A binder at this site faced a mixed chemical problem: an acidic, polar loop lay beside a patch of aromatic and aliphatic side chains, so charged and nonpolar groups had to be accommodated close together. The target was a carboxypeptidase regulatory-like domain-containing protein from Bacteroidota, possibly a single domain of it, and the binder was a nanobody.

Target sequence: MMNKYAVIFLVTLLPLFSCKKIEGEGGRSTIVGKVFMSDKSGNNQGEYFIPDYDVFIIYGEENDIYDEDMKTNFDGSFEFKNLREGTYTIYSYSEVSTNPSGLEPVFKTVTIGKKETVDIGTIEVSK

Starting nanobody: QVQLQESGGGLVQPGGSLRLSCAASGTTKPLRFMGWYRQAPGKERELVASILGNDLILYAESVEGRFTISRDNVKNTLYLQMNSLKPEDTAMYYCRDFKRESWGQGTQVTVSS

In silico complex, binder last:
Amino acid sequence: MMNKYAVIFLVTLLPLFSCKKIEGEGGRSTIVGKVFMSDKSGNNQGEYFIPDYDVFIIYGEENDIYDEDMKTNFDGSFEFKNLREGTYTIYSYSEVSTNPSGLEPVFKTVTIGKKETVDIGTIEVSK
Amino acid sequence: QVQLQESGGGLVQPGGSLRLSCAASGTTKPLRFMGWYRQAPGKERELVASILGNDLILYAESVEGRFTISRDNVKNTLYLQMNSLKPEDTAMYYCRDFKRESWGQGTQVTVSS
């Protein structure tokens, strides 16, 4: 009989160390921006906001693994909605001279508050 | 601040092998956006191998099949295994952390008969 009550007391005494990870979906904040391509490859050289281009978001300052991705809209814009406050890293890839694929990531890190829309400007990529 | 230190370079004959190491300090977390660059005399620095987000591994065409990039998360060390070395592989080799924008000081590889 004493073991039952000891087990119950032990469980109820466990502290709730919650709220460790703040970043992520479930808030009301938004990050917006655009991706700009400086295309110096031979056939289609130019500079333009690139549509249909991969953009990645990392939740939290210390992480290196992306949590979500999207493709840019027709005007080169992107939007990550419903975010909690905290620090986020957004990145996209430049192509480098090597084939079949050399990629260099271009990062932007931002700290955002509650219920705000933050425009991080332009991620400039090249090929 | 992440600091990177390359080692393992040297003089080797054509067809030989070397293993480069890049030890990271100033962090306890595994680094997941890492690359190896090389710069030959009179040439621009070029990317030769990378490990990018979600373990994407990429190689320059000139080294694919001969070089292997790898990472030891316990030692926090990036490796480049270089096999079937050619004289055109002669260069200073650098490791880079893309996210923290850190570079090593480089290690010389010389492939000569």

Residues were numbered sequentially along each chain, without an antibody numbering scheme. The target's acidic loop ran from Gly60 to Tyr66, and nearby strands presented Tyr91, Tyr93, Leu103, Glu104, Pro105 and Phe107. All structures and outcomes described here were computed from models of the interface, and none was measured. Each trial was built on, and compared with, the current lead, initially the starting nanobody.

## Trial 1: positions 30 and 56

Glycine in place of Pro30 (CDR1), together with phenylalanine in place of Leu56 (CDR2), gave a poorer predicted binder. Pro30 had only grazed target Asp64, and glycine made no lasting contact. Phe56 lay against target Tyr93 and Leu103, where leucine had merely brushed the latter, but binder Arg32 lost its backbone hydrogen bond to Asp64. Removing proline may have loosened CDR1, although the two mutations could not be separated.

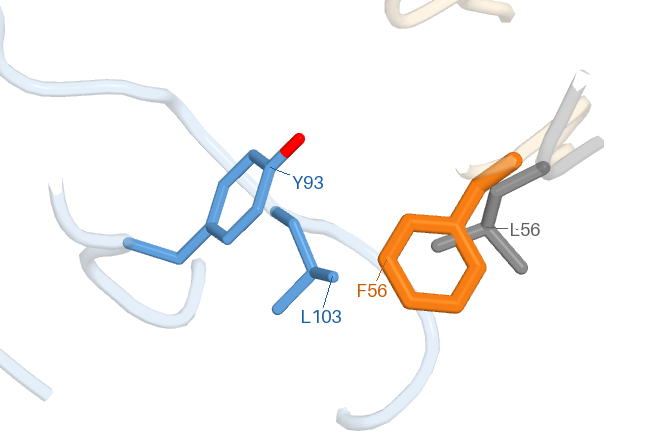
Phenylalanine (orange) in place of Leu56 (gray), with target Tyr93 and Leu103 (blue). In every panel, a dashed line is a polar contact in that particular model; the text goes by what most predictions agree on, which may be fewer bonds.

## Trial 2: position 99

With asparagine in place of Lys99 in CDR3, the nanobody was a poorer predicted binder. Lysine had formed a salt bridge with target Asp64, hydrogen-bonded to the Asn63 backbone and rested against Thr89 and Phe107. Asparagine kept only the Phe107 contact, probably because a short, neutral side chain offered neither the reach nor the charge for the acidic loop.

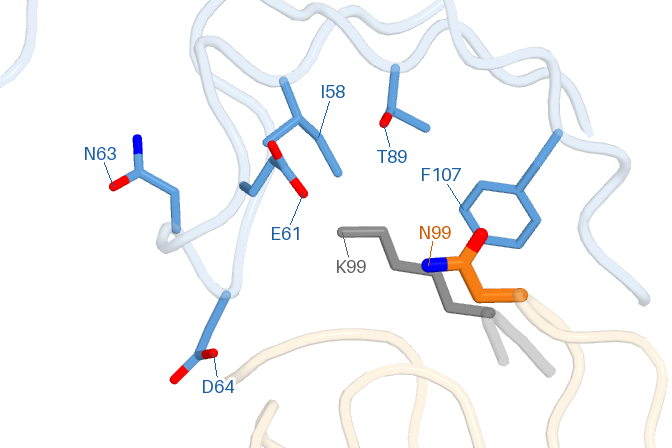
Asparagine in place of Lys99, with target Ile58, Glu61, Asn63, Asp64, Thr89 and Phe107.

## Trial 3: positions 29 and 32

Tyrosine in place of Lys29 and leucine in place of Arg32, both in CDR1, produced a better predicted binder, which became the current lead. Tyr29 still lay against target Glu62, and Leu32 retained the backbone hydrogen bond to Asp64 and the contacts with Asp64 and Ile65. Neither original residue had formed a salt bridge, so their charges may have contributed little. The contacts changed too little to explain the gain or assign it to either mutation.

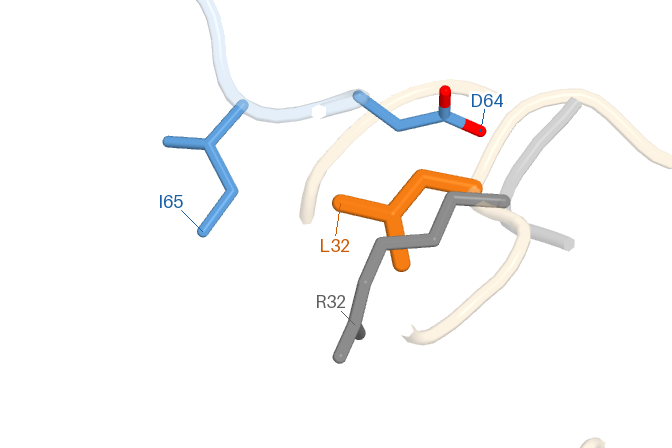
Leucine in place of Arg32, with target Asp64 and Ile65.

## Trial 4: position 56

Histidine in place of Leu56 made the design a poorer predicted binder. The imidazole kept leucine's contact with target Tyr93 and added Leu103, while binder Arg100 gained a hydrogen bond to the Glu62 backbone. These additions did not account for the decline, though a polar ring may have been ill suited to such nonpolar neighbors.

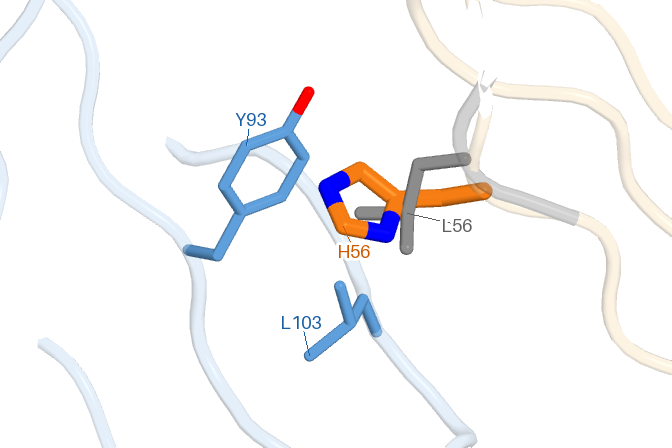
Histidine in place of Leu56, with target Tyr93 and Leu103.

## Trial 5: position 98

Tyrosine in place of Phe98 in CDR3 yielded a better predicted binder and was carried forward. The ring stayed against target Glu104 and Pro105, and the added hydroxyl formed no hydrogen bond to the target. Binder Lys99 and Arg100, however, gained hydrogen bonds to the backbones of Glu61 and Glu62, respectively. The benefit may therefore have been indirect, through the seating of CDR3.

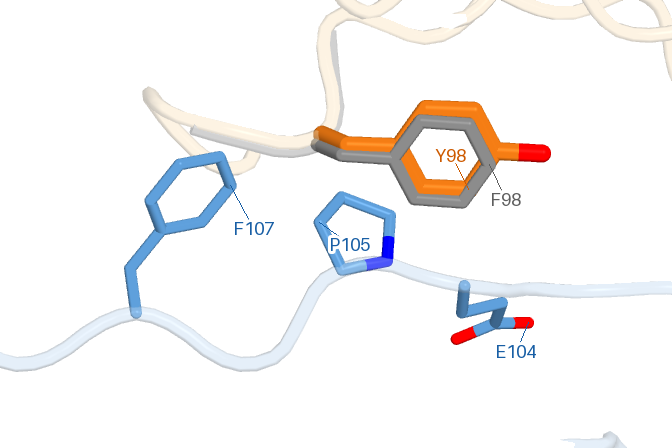
Tyrosine in place of Phe98, with target Glu104, Pro105 and Phe107.

## Trial 6: position 32

Tryptophan in place of Leu32 resulted in a far poorer predicted binder. Its contacts with target Asp64 and Ile65 matched those of leucine, but the hydrogen bonds just gained by binder Lys99 and Arg100 disappeared, as did the contact between Leu56 and target Tyr93. The bulky indole plausibly disturbed the fit of the neighboring loops.

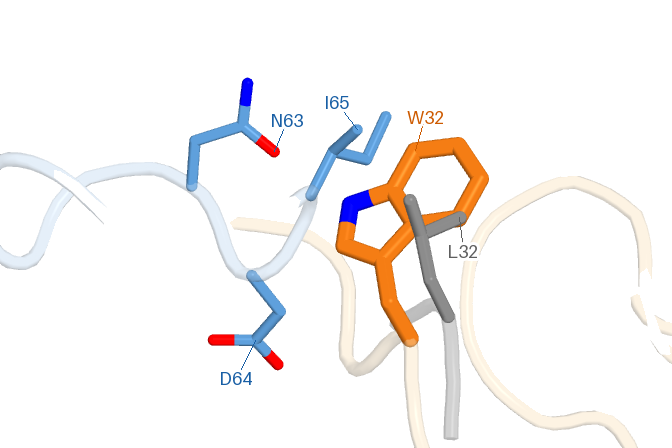
Tryptophan in place of Leu32, with target Asn63, Asp64 and Ile65.

## Trial 7: position 53

Phenylalanine in place of Gly53 in CDR2 left predicted binding about the same, and the mutation was not kept. Glycine had only skimmed target Tyr93, whereas the ring reached Ile65 and Tyr66. Binder Lys99 also met target Ile58, but Leu56 parted from Tyr93, so gains and losses may have canceled.

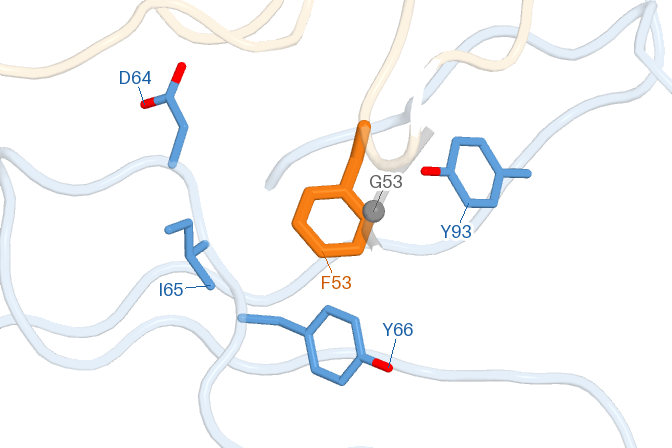
Phenylalanine in place of Gly53, with target Asp64, Ile65, Tyr66 and Tyr93.

## Trial 8: position 50

The design with valine in place of Ser50 in CDR2 was a poorer predicted binder. Both residues made only glancing contact with target Leu103, and nothing else changed at the interface, leaving the decline unexplained.

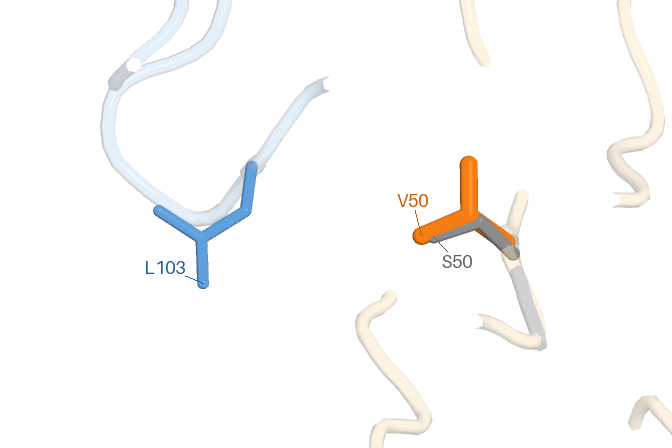
Valine in place of Ser50, with target Leu103.

## Trial 9: position 53

Leucine in place of Gly53 gave a better predicted binder, which took over as the current lead. Like phenylalanine, it reached target Ile65 and Tyr66, and binder Lys99 again met Ile58. This time CDR2 also rearranged its contacts: Leu56 met target Ser101, and Ile57 formed a backbone hydrogen bond to that serine. In exchange, Leu52 and Leu56 left target Tyr93, and Leu58 left Leu103. The smaller, branched side chain may have covered the nonpolar surface while letting the loop settle more favorably.

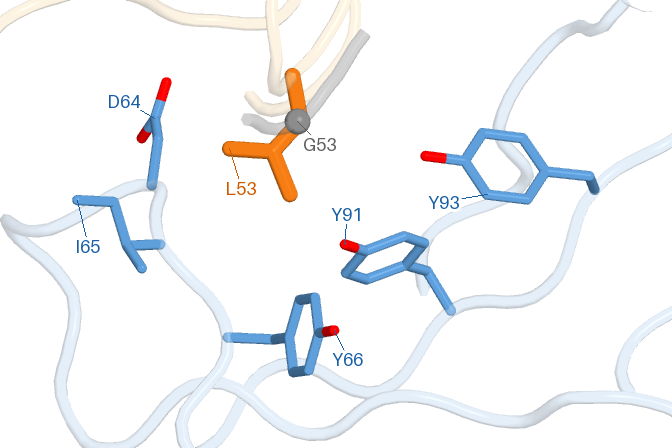
Leucine in place of Gly53, with target Asp64, Ile65, Tyr66, Tyr91 and Tyr93.

## Trial 10: position 98

Glutamate in place of Tyr98 led to a poorer predicted binder. The ring's contacts with target Glu104 and Pro105 gave way to a faint one with Phe107, and binder Leu58 moved from Ser101 and Gly102 to Val96. Loss of the aromatic surface was a likely cause, perhaps compounded by placing a negative charge near Glu104.

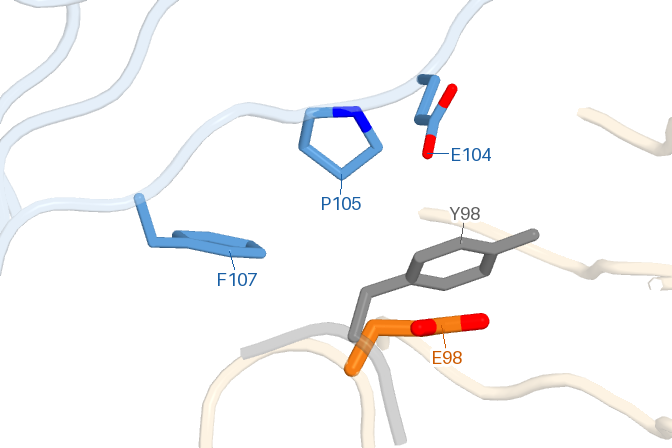
Glutamate in place of Tyr98, with target Glu104, Pro105 and Phe107.

## Trial 11: position 53

A variant with aspartate in place of Leu53 was a poorer predicted binder. The carboxylate hydrogen-bonded to target Tyr91 and Tyr93 but gave up Ile65 and Tyr66, and binder Leu56 and Ile57 lost their hold on Ser101. The new hydrogen bonds apparently did not repay the lost packing and the cost of shielding a charge from water.

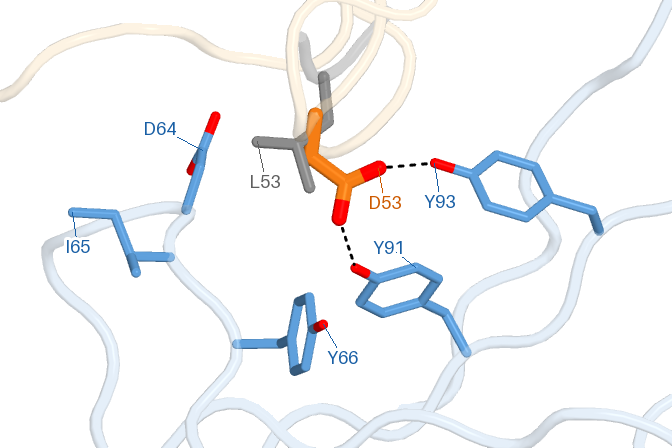
Aspartate in place of Leu53, with target Asp64, Ile65, Tyr66, Tyr91 and Tyr93.

## Trial 12: position 98

Asparagine in place of Tyr98 made for a poorer predicted binder. Like glutamate, it abandoned target Glu104 and Pro105 and only grazed Phe107, while CDR2 lost contacts around Ser101. Because asparagine was neutral, the missing ring explained both results better than charge repulsion alone.

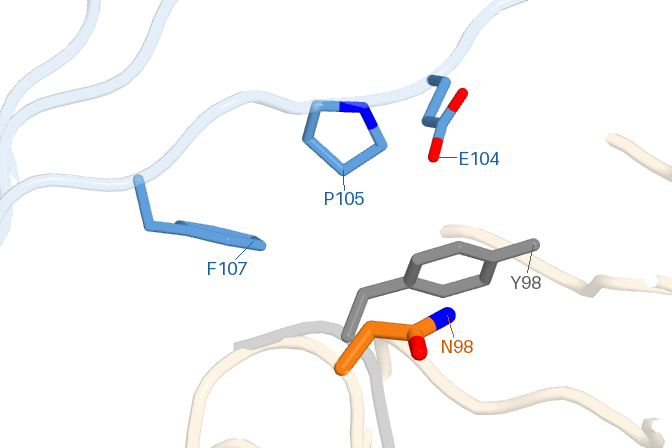
Asparagine in place of Tyr98, with target Glu104, Pro105 and Phe107.

## Trial 13: position 31

With lysine in place of Leu31 in CDR1, the design became a far poorer predicted binder. Leucine had scarcely met target Asp64; lysine made a backbone hydrogen bond to it but no salt bridge, and binder Tyr29 lost contact with Asn63. These small changes did not explain so large a decline. Leu31 may have supported the shape of CDR1 from within.

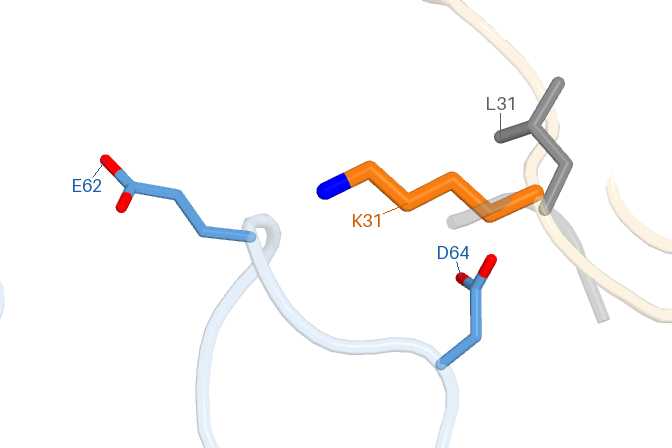
Lysine in place of Leu31, with target Glu62 and Asp64.

## Trial 14: position 29

Arginine in place of Tyr29 gave a comparable predicted binder, and tyrosine was retained. In the current lead, Tyr29 hydrogen-bonded to target Glu62 and lay against Glu62 and Asn63. Arginine kept only the packing with Glu62, and binder Arg100 lost its hydrogen bond to that residue's backbone. General attraction to the acidic loop may have offset these losses.

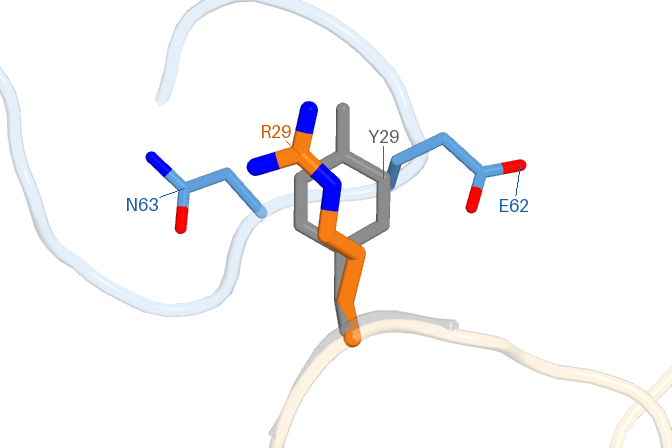
Arginine in place of Tyr29, with target Glu62 and Asn63.

## Trial 15: positions 29 and 30

Arginine in place of both Tyr29 and Pro30 produced a poorer predicted binder. Arg29 now formed a salt bridge with target Glu62 and a hydrogen bond to its backbone, while Arg30, like proline, only brushed Asp64. Binder Lys99 and Arg100 lost their hydrogen bonds to the Glu61 and Glu62 backbones. Since Arg29 alone had been neutral, the comparison implicated the mutation at position 30, possibly through loss of proline's rigidity.

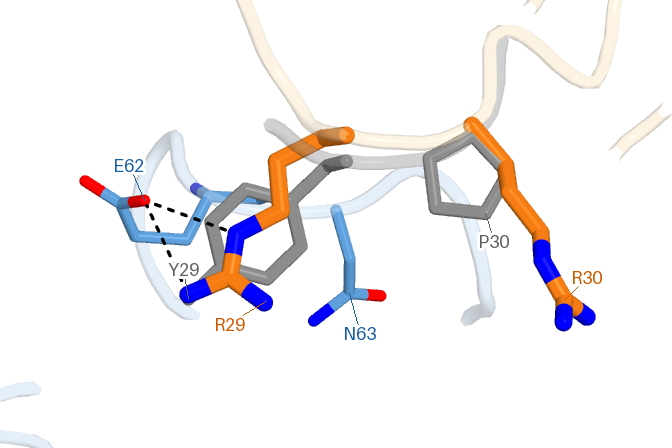
Arginine in place of Tyr29 and Pro30, with target Glu62 and Asn63.

## Trial 16: position 100

Alanine in place of Arg100 in CDR3 left a far poorer predicted binder. Arginine had formed a salt bridge with target Asp64 and a hydrogen bond to the Glu62 backbone, whereas alanine made no stable contact. The nanobody shifted on the target, and binder Leu32 lost its backbone hydrogen bond to Asp64 and its contact with Ile65. New hydrogen bonds to target Glu104 and Asn99 did not compensate, suggesting that Arg100 had anchored the binding orientation.

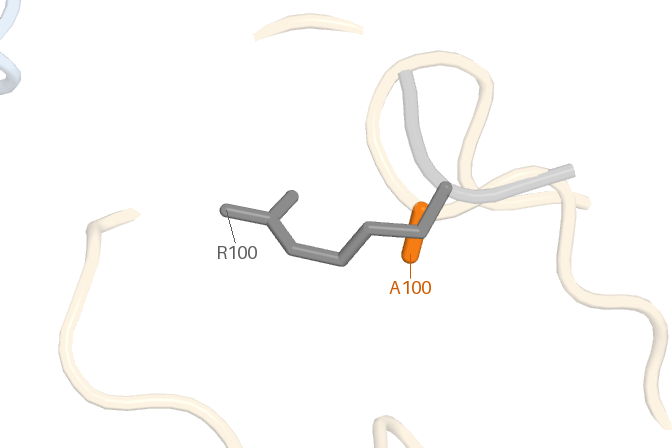
Alanine in place of Arg100, with the previous binder superposed on the new pose and no target residue near enough to be drawn.

## Final design and site preferences

The best design overall was that of trial 9, carrying Tyr29, Leu32, Leu53 and Tyr98. It was a far better predicted binder than the starting nanobody, and its interface was modelled with confidence.

Final nanobody: QVQLQESGGGLVQPGGSLRLSCAASGTTYPLLFMGWYRQAPGKERELVASILLNDLILYAESVEGRFTISRDNVKNTLYLQMNSLKPEDTAMYYCRDYKRESWGQGTQVTVSS

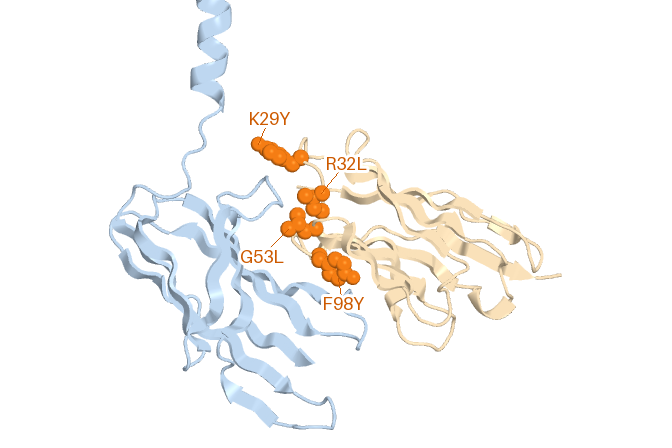
The final complex, with the target in pale blue, the binder in pale orange and side chains differing from the start as orange spheres.

The predictions favored long, basic side chains at binder positions 99 and 100, paired with target Asp64 and the loop backbone before it. They also favored an aromatic ring at 98, preferably tyrosine, over target Glu104 and Pro105, and leucine at 53 against Ile65 and Tyr66. Leucine suited binder positions 32 and 56, while 29 accepted tyrosine or arginine. Binder Phe33 and Leu52 covered the target's nonpolar patch, and Arg96 paired with Glu104, although none of these was varied.

The predictions disfavored short, neutral residues at 99 or 100, loss of the ring at 98, tryptophan at 32, aspartate at 53 and histidine at 56. They also favored leaving Pro30, Leu31 and Ser50 in place despite their slight contact with the target. Added positive charge in CDR1 brought no predicted gain, even beside an acidic loop, and a new hydrogen bond or salt bridge was no guarantee of improvement when existing contacts were lost.